# Shaping a minibinder against a Spirosoma lipoprotein

The starting design was a 78-residue minibinder, modelled with its three strands and second helix facing a lipoprotein from Spirosoma.

Target sequence: MTLSSFLKGCTVGAASLLLSCKDLTLTDQSYQRVHVANFSVPIRSLMPGRETYPGSMTLRVSGTVDRPVVLSIYQLSGQTRYPVLTDSLPAGTHTNRSLRQDFYSRDEVELQVSGSPATTGSLDIEWYRQ

Starting binder: GFRVDQRREGDATMLRVRWRDRRGRQRSYQFPVREDMRDRRDLRDSDLSGMSEDELFDALSPYVLDPEMLRAFLRRHV

Here is the predicted structure of the unmutated complex.
Amino acid sequence: MTLSSFLKGCTVGAASLLLSCKDLTLTDQSYQRVHVANFSVPIRSLMPGRETYPGSMTLRVSGTVDRPVVLSIYQLSGQTRYPVLTDSLPAGTHTNRSLRQDFYSRDEVELQVSGSPATTGSLDIEWYRQ
Amino acid sequence: GFRVDQRREGDATMLRVRWRDRRGRQRSYQFPVREDMRDRRDLRDSDLSGMSEDELFDALSPYVLDPEMLRAFLRRHV
């Protein structure tokens, strides 16, 4: 039995199959997640270099923090970290808050999440370049 | 307008470009500068308005770490 035949048989309830095909092809070169629950030291998340140049970087943030948090994107080349984007997330509760900016690097990039060491709470961050 | 300047940010040197988009809003972006060009000051606060995409590429590509990244930007905004 081929996958094609099975998909034809499931057309009436095919929404879950479409979501599965769409989301499972994303690569670590374009999409990452990070969970931050400790602000004693900056948290770093890496996204490998990719072949094609993007036009944007999006961070989607959910969670609660009692103090502001800084989100920084660095382009990594050789021994140098080039600060390409910086943004600030205010204190409070965020539900899929979207922070989108122009971004043109295909190189390896690092998201740094930093705040006052006394900061309490947690954040889940999806970040991706398109 | 199209203006450029070099900025030092920690150990990194960045080429900041500022331009006005088609909707009239001021836009800004920074490009990594090559390590061997970080002490050059030839492009401090320069107005490059009126240059074509190719002219801007020729003027700026010697300074930037990734000339193809610069070309992609220029193709989109110029």
């Amino acid at each position: 039995m081929t996958l094609s035949s099975f998909l034809k048989g499931c057309t009436v309830g095919a929404a879950s199959l479409l979501l599965s095909c769409k989301d499972l092809t994303l690569t670590d070169q374009s999409y990452q997640r990070v969970h931050v629950a400790n602000f004693s030291v900056p948290i770093r998340s890496l996204m490998p270099g990719r072949e094609t140049y993007p036009g944007s970087m999006t961070l989607r943030v959910s969670g609660t923090v009692d103090r502001p948090v800084v989100l920084s994107i660095y382009q990594l080349s050789g021994q140098t970290r080039y600060p390409v984007l910086t943004d600030s997330l205010p204190a409070g509760t965020h539900t899929n808050r979207s922070l989108r900016q122009d971004f043109y690097s295909r190189d390896e990039v690092e998201l740094q999440v930093s705040g006052s060491p006394a900061t309490t709470g947690s954040l889940d961050i999806e970040w991706y370049r398109q | 307008g199209f203006r450029v300047d070099q900025r030092r940010e920690g150990d990194a040197t960045m080429l900041r470009v500022r331009w006005r988009d088609r909707r009239g809003r001021q836009r800004s972006y920074q490009f990594p500068v090559r390590e061997d060009m970080r002490d050059r000051r030839d492009l401090r606060d320069s107005d490059l308005s009126g240059m074509s995409e190719d002219e801007l590429f020729d003027a700026l590509s010697p300074y930037v770490l990734d000339p193809e990244m610069l070309r992609a930007f220029l193709r989109r905004h110029v």

Binder Ala12, Met14, Pro32 and Leu65 gathered around Tyr82 on a target strand. Binder Tyr29 and the second helix met the target's Tyr104 loop, and that helix also touched target Tyr53. Binder Arg27 formed a salt bridge with target Asp102.

All structures and binding changes here are a computer model's predictions, not experimental observations. Each round tested a substitution on the best design so far, called the reference.

## Round 1: Met14 to Ala

Changing Met14 to Ala, on the binder's second strand, reduced predicted binding. Methionine had rested against target Tyr82 and Pro83, whereas alanine made no lasting contact. Its lone methyl group was probably too short to reach these rings.

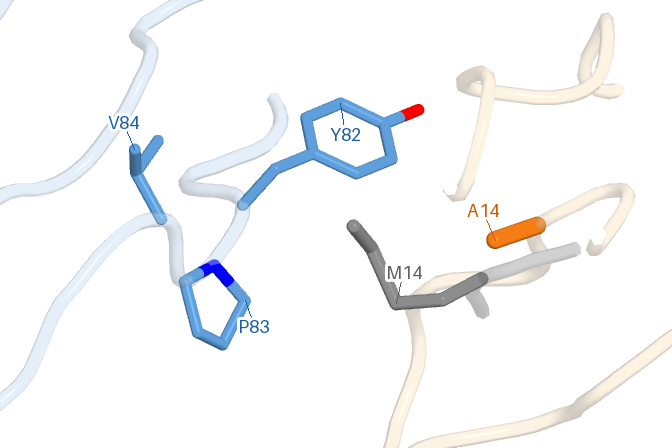
Met14 to Ala, with the old side chain gray, the new one orange, and target Tyr82, Pro83 and Val84 blue. The close-ups each come from a single predicted structure, whose polar contacts are dashed; the text goes by what most predictions agree on, which may be fewer bonds.

## Round 2: Tyr29 to Arg

With Tyr29 changed to Arg on the third strand, the binder came out far behind in the prediction. Tyrosine had touched target Val84, Asp102, Phe103 and Tyr104, and hydrogen-bonded to Tyr104's backbone. Arginine instead met target Gln101 and the Asp102 backbone, and binder Arg27 lost its salt bridge. A flexible, charged chain seemed a poor replacement for a ring on this aromatic patch.

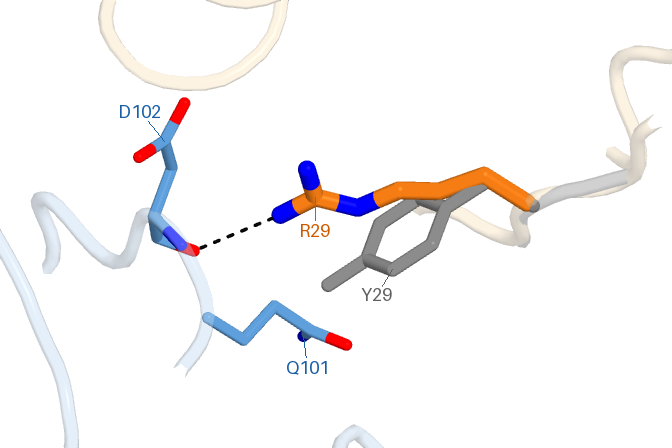
Tyr29 to Arg near target Gln101 and Asp102, with the old binder overlaid on the new pose.

## Round 3: Met14 to Leu

Predicted binding was essentially unchanged by Met14 to Leu, so the reference stood. Leucine preserved the contacts with target Tyr82 and Pro83 that alanine had lost, suggesting that reach mattered more than methionine's particular shape.

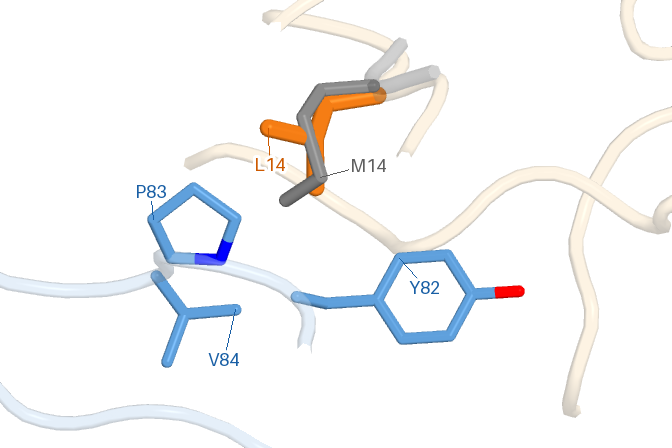
Met14 to Leu beside target Tyr82, Pro83 and Val84.

## Round 4: Tyr29 to Phe

Tyr29 to Phe left the binder about level in the prediction. Without the hydroxyl, the backbone hydrogen bond disappeared, and the ring touched only target Tyr104. Taken with the arginine result, this pointed to the aromatic ring as the important feature.

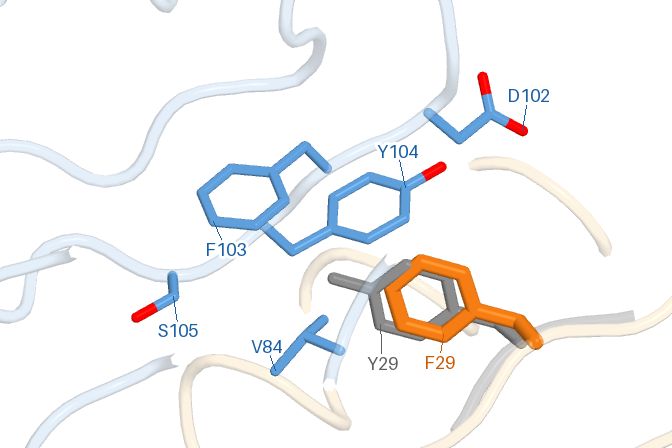
Tyr29 to Phe with target Val84 and Asp102 through Ser105.

## Round 5: Leu65 to Glu

Changing Leu65 to Glu, in a binder loop, sharply reduced predicted binding. Leucine had lain against target Tyr82, which glutamate hardly reached. The likely cost was losing nonpolar cover for that ring while bringing in a charge that prefers water.

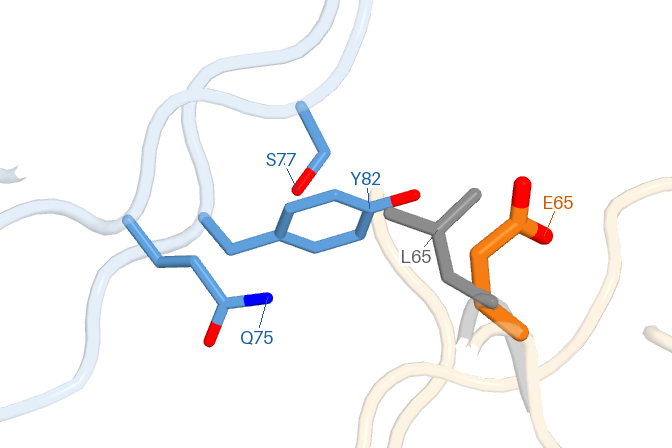
Leu65 to Glu near target Gln75, Ser77 and Tyr82.

## Round 6: Ala72 to Met

Changing Ala72 to Met, on the second helix, improved predicted binding. Alanine had made no consistent contact, but methionine reached target Tyr53, plausibly filling vacant space beside the ring. Binder Arg76 also gained a hydrogen bond to the backbone of target Gly55. This design became the reference.

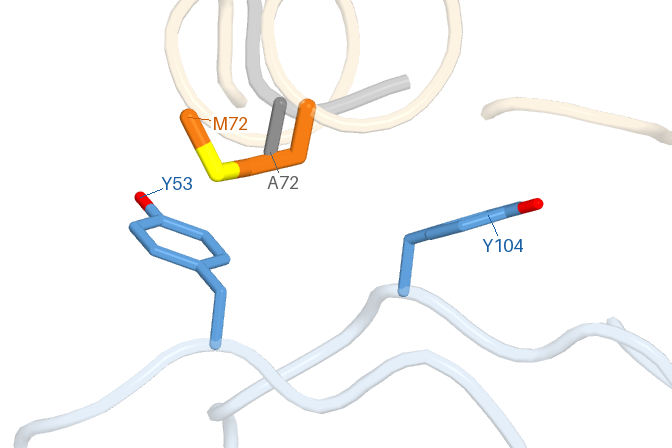
Ala72 to Met beside target Tyr53 and Tyr104.

## Round 7: Met69 to Phe

Met69 to Phe, on the same helix, came out behind in the prediction. Phenylalanine retained methionine's contacts with target Tyr104 and Ser105 but not Tyr53. Binder Arg27 lost its salt bridge and Tyr29 switched backbone partners, so the rigid ring may have disturbed the surrounding fit.

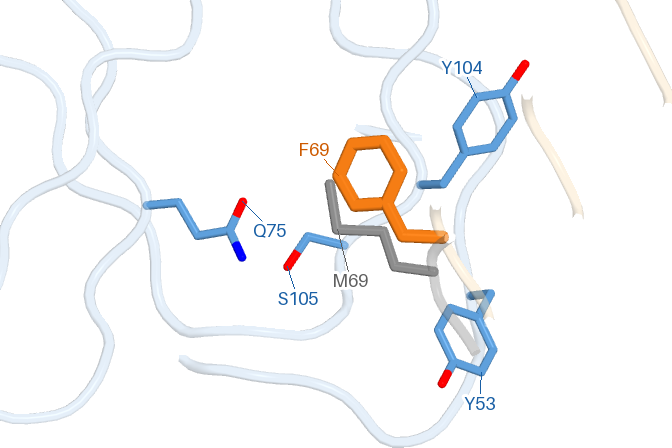
Met69 to Phe among target Tyr53, Gln75, Tyr104 and Ser105.

## Round 8: Met69 to Gln

Met69 to Gln came out ahead in the prediction and joined Met72 in the reference. Like phenylalanine, glutamine touched target Tyr104 and Ser105 and gave up Tyr53, so those contacts could not explain the difference. Binder Pro32 now reached target Gln75 and binder Met72 reached target Tyr104, although the Gly55 hydrogen bond vanished. A slim, neutral, polar chain perhaps let its neighbors settle better.

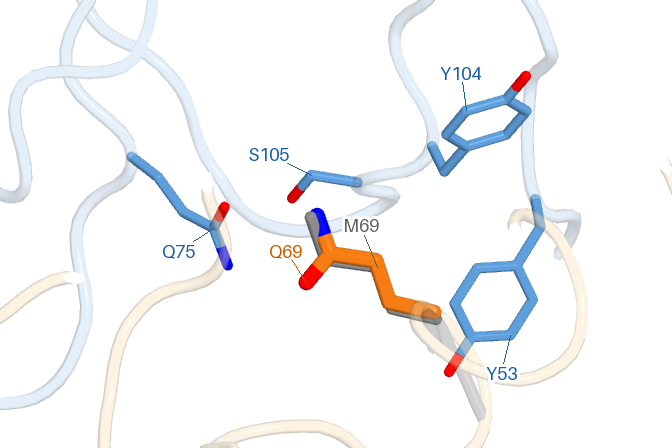
Met69 to Gln among target Tyr53, Gln75, Tyr104 and Ser105.

## Round 9: Met14 to Gln

Met14 to Gln made little difference to predicted binding and was not kept. Glutamine still lay against target Tyr82 and traded packing on Pro83 for a hydrogen bond to its backbone, while binder Leu65 lost touch with Tyr82. This position apparently tolerated polarity, given enough length.

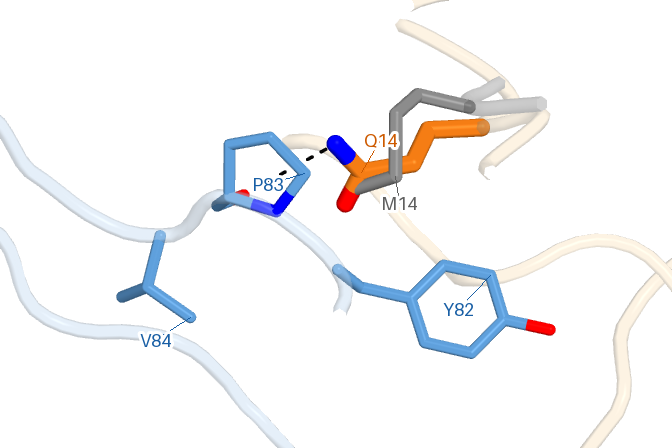
Met14 to Gln beside target Tyr82, Pro83 and Val84.

## Round 10: Val33 to Glu

After Val33 to Glu, in a binder loop, predicted binding stayed about the same. Both side chains merely grazed target Tyr82. Unlike at position 65, glutamate replaced no substantial contact and could presumably remain in water.

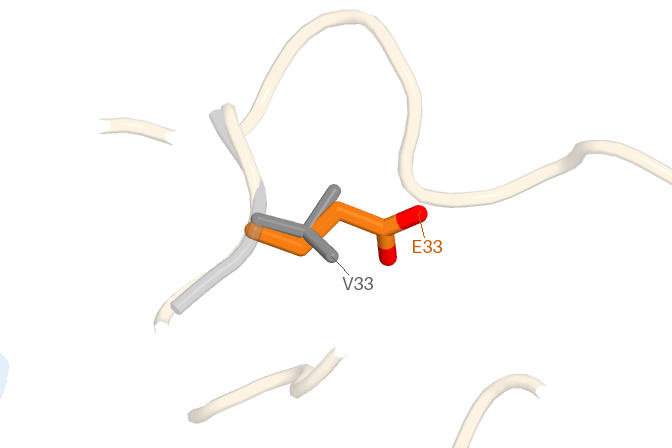
Val33 to Glu, with no target residue close enough to be drawn.

## Round 11: Pro32 to Val

Pro32 to Val, on the third strand, put the binder far behind in the prediction. Proline had touched target Gln75 and Tyr82, and valine retained only Tyr82. Binder Glu9 and Met14 also lost target Pro83, and binder Ala12 moved from target Tyr82 to Thr80. Proline's compact, backbone-restraining ring may have held this whole patch in position.

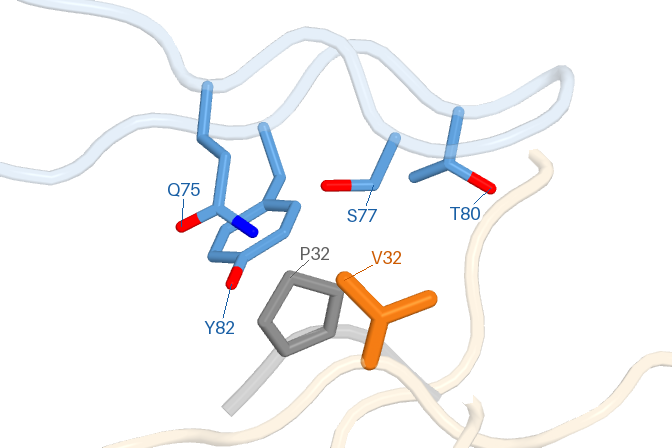
Pro32 to Val near target Gln75, Ser77, Thr80 and Tyr82.

## Round 12: Met72 to Gln

The prediction placed Met72 to Gln roughly level with the reference, so methionine stayed. Glutamine maintained contact with target Tyr53 and Tyr104, and binder Gln69 gained a hydrogen bond to target Gln75. Reaching the tyrosines seemed more important than being hydrophobic.

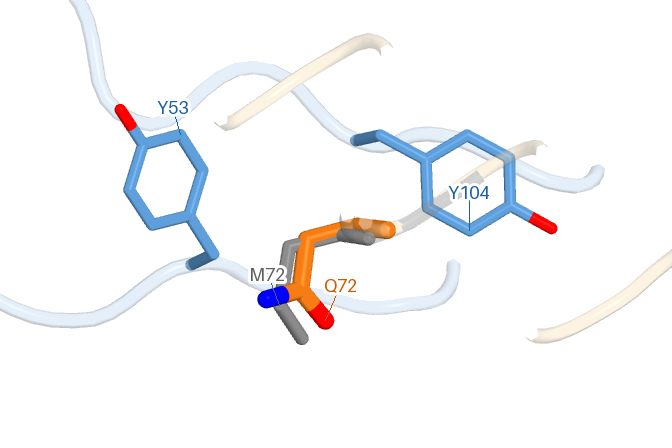
Met72 to Gln beside target Tyr53 and Tyr104.

## Round 13: Ala12 to Phe

Predicted binding was greatly reduced by Ala12 to Phe, on the second strand. Alanine had touched only target Tyr82, and phenylalanine added Thr80 and Pro83. However, binder Glu9 and Met14 lost target Pro83, and binder Met72 lost target Tyr104. The large ring probably won its contacts by displacing others.

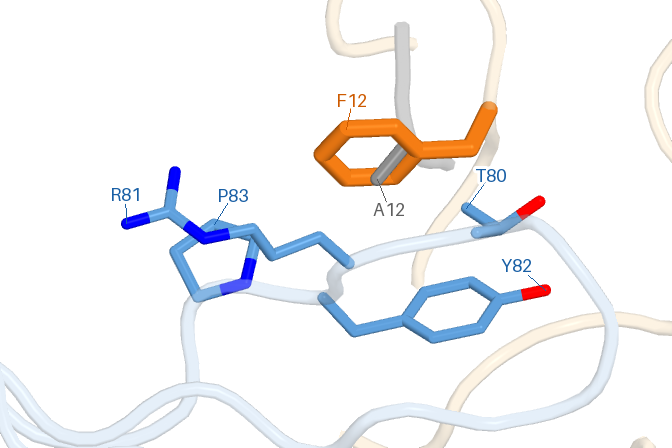
Ala12 to Phe against target Thr80, Arg81, Tyr82 and Pro83.

## Round 14: Glu9 to Phe

Glu9 to Phe, on the first strand, brought no clear change in predicted binding. Both residues touched target Pro83. That such different side chains fared alike suggested an undemanding position at the interface's edge.

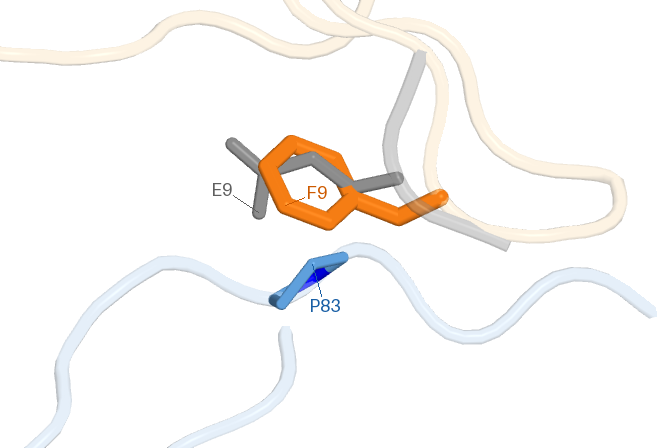
Glu9 to Phe beside target Pro83.

## Round 15: Glu68 to Gln

Replacing Glu68 with Gln, on the second helix, left predicted binding much as it was. Glutamine leaned on target Tyr53 just as the similarly shaped glutamate had, so the negative charge appeared dispensable.

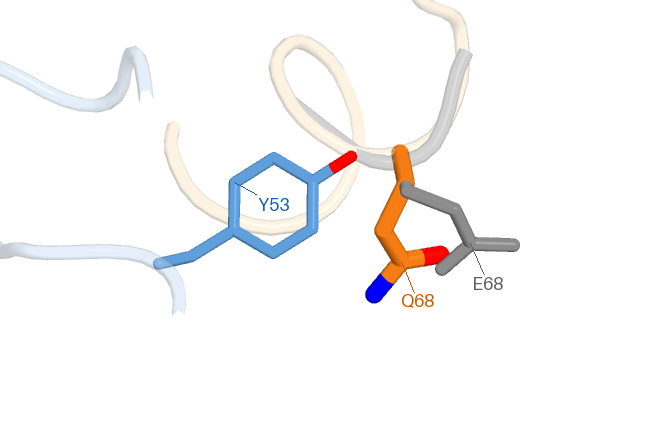
Glu68 to Gln beside target Tyr53.

## Round 16: Gln30 to Pro

With Gln30 changed to Pro on the third strand, the binder came out ahead in the prediction and became the reference. Glutamine had only brushed target Pro83, whereas proline sat against target Val84. This nonpolar contact, perhaps helped by a stiffer backbone, apparently outweighed binder Glu9 losing target Pro83 and binder Tyr29 losing target Asp102.

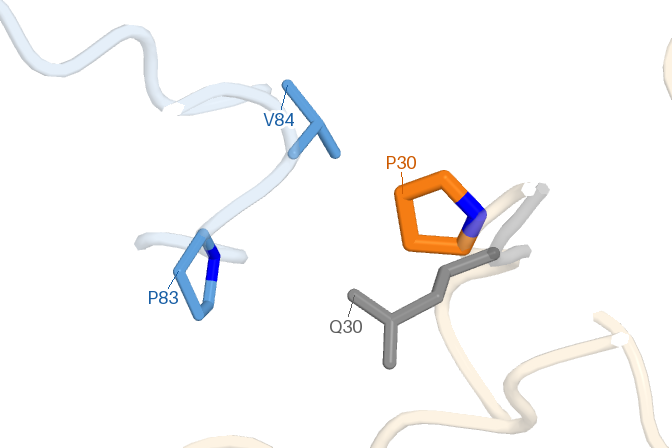
Gln30 to Pro beside target Pro83 and Val84.

## Round 17: Gln69 to Arg

Gln69 to Arg strongly reduced predicted binding. Arginine kept the contacts with target Tyr104 and Ser105 and added a hydrogen bond to target Gln75. Yet binder Pro32 lost Gln75, and binder His77 no longer packed against Tyr104. As with phenylalanine, the side chain may have been too large here, and its charge could have added to the cost.

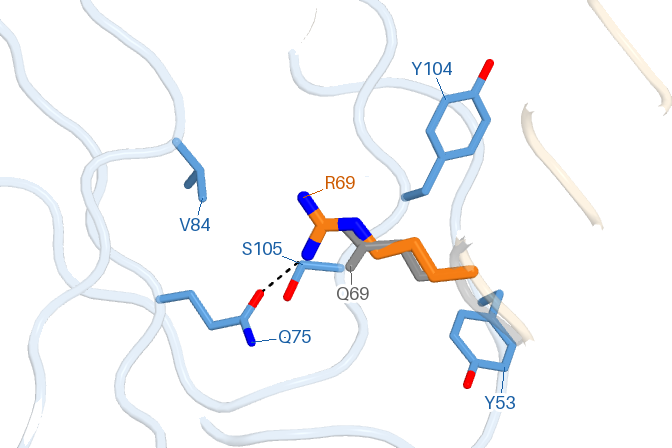
Gln69 to Arg among target Tyr53, Gln75, Val84, Tyr104 and Ser105.

## Round 18: Ala12 to Leu

Ala12 to Leu was about neutral in the prediction, and alanine remained. Leucine kept target Tyr82 and added Thr80, but binder Met14 lost target Pro83 and binder Glu35 lost its hydrogen bond to Thr80. The site seemed to accommodate leucine more easily than phenylalanine, without rewarding the extra size.

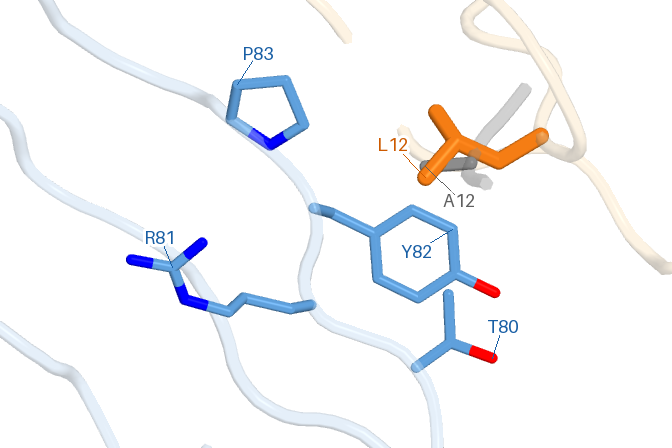
Ala12 to Leu against target Thr80, Arg81, Tyr82 and Pro83.

## The final design and what the target wants

The best design came from round 16 and carried Gln30 to Pro, Met69 to Gln and Ala72 to Met. It came out far ahead of the start in the prediction, with a confidently modelled interface.

Final binder: GFRVDQRREGDATMLRVRWRDRRGRQRSYPFPVREDMRDRRDLRDSDLSGMSEDELFDALSPYVLDPEQLRMFLRRHV

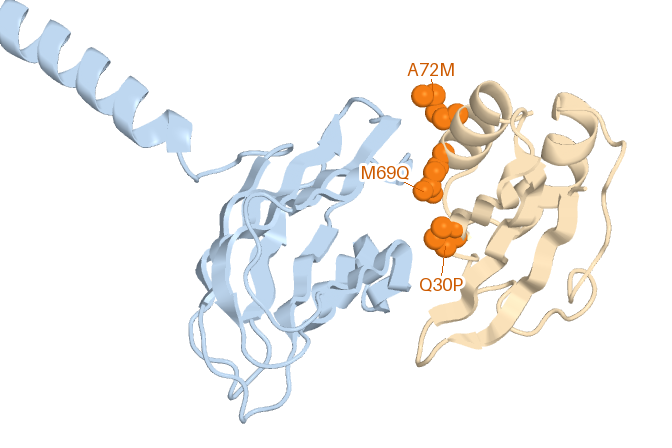
The whole final complex, with the target pale blue, the binder pale orange, and side chains that differ from the start as orange spheres.

The predictions favored a close fit around three target tyrosines. Around Tyr82, they favored binder Pro32, nonpolar Leu65, Ala or Leu at position 12, and a side chain with the reach of Met, Leu or Gln at 14. Nearby, target Val84 suited binder Pro30.

At target Tyr104, the predictions favored an aromatic ring at binder position 29 and a slim, neutral Gln at 69, with Met or Gln at 72 spanning across to target Tyr53. Binder Arg27, Asp66, Phe73, Arg76 and His77 also contacted this region, but were never varied. Binder positions 9, 33 and 68 tolerated the substitutions tried.

The changes to avoid in the binder, according to the predictions, were shortening position 14 to Ala, replacing Pro32 with Val, putting charge in place of Tyr29 or Leu65, and adding bulk with Phe at 12 or Phe or Arg at 69. A new contact was often a poor bargain when neighboring residues lost theirs.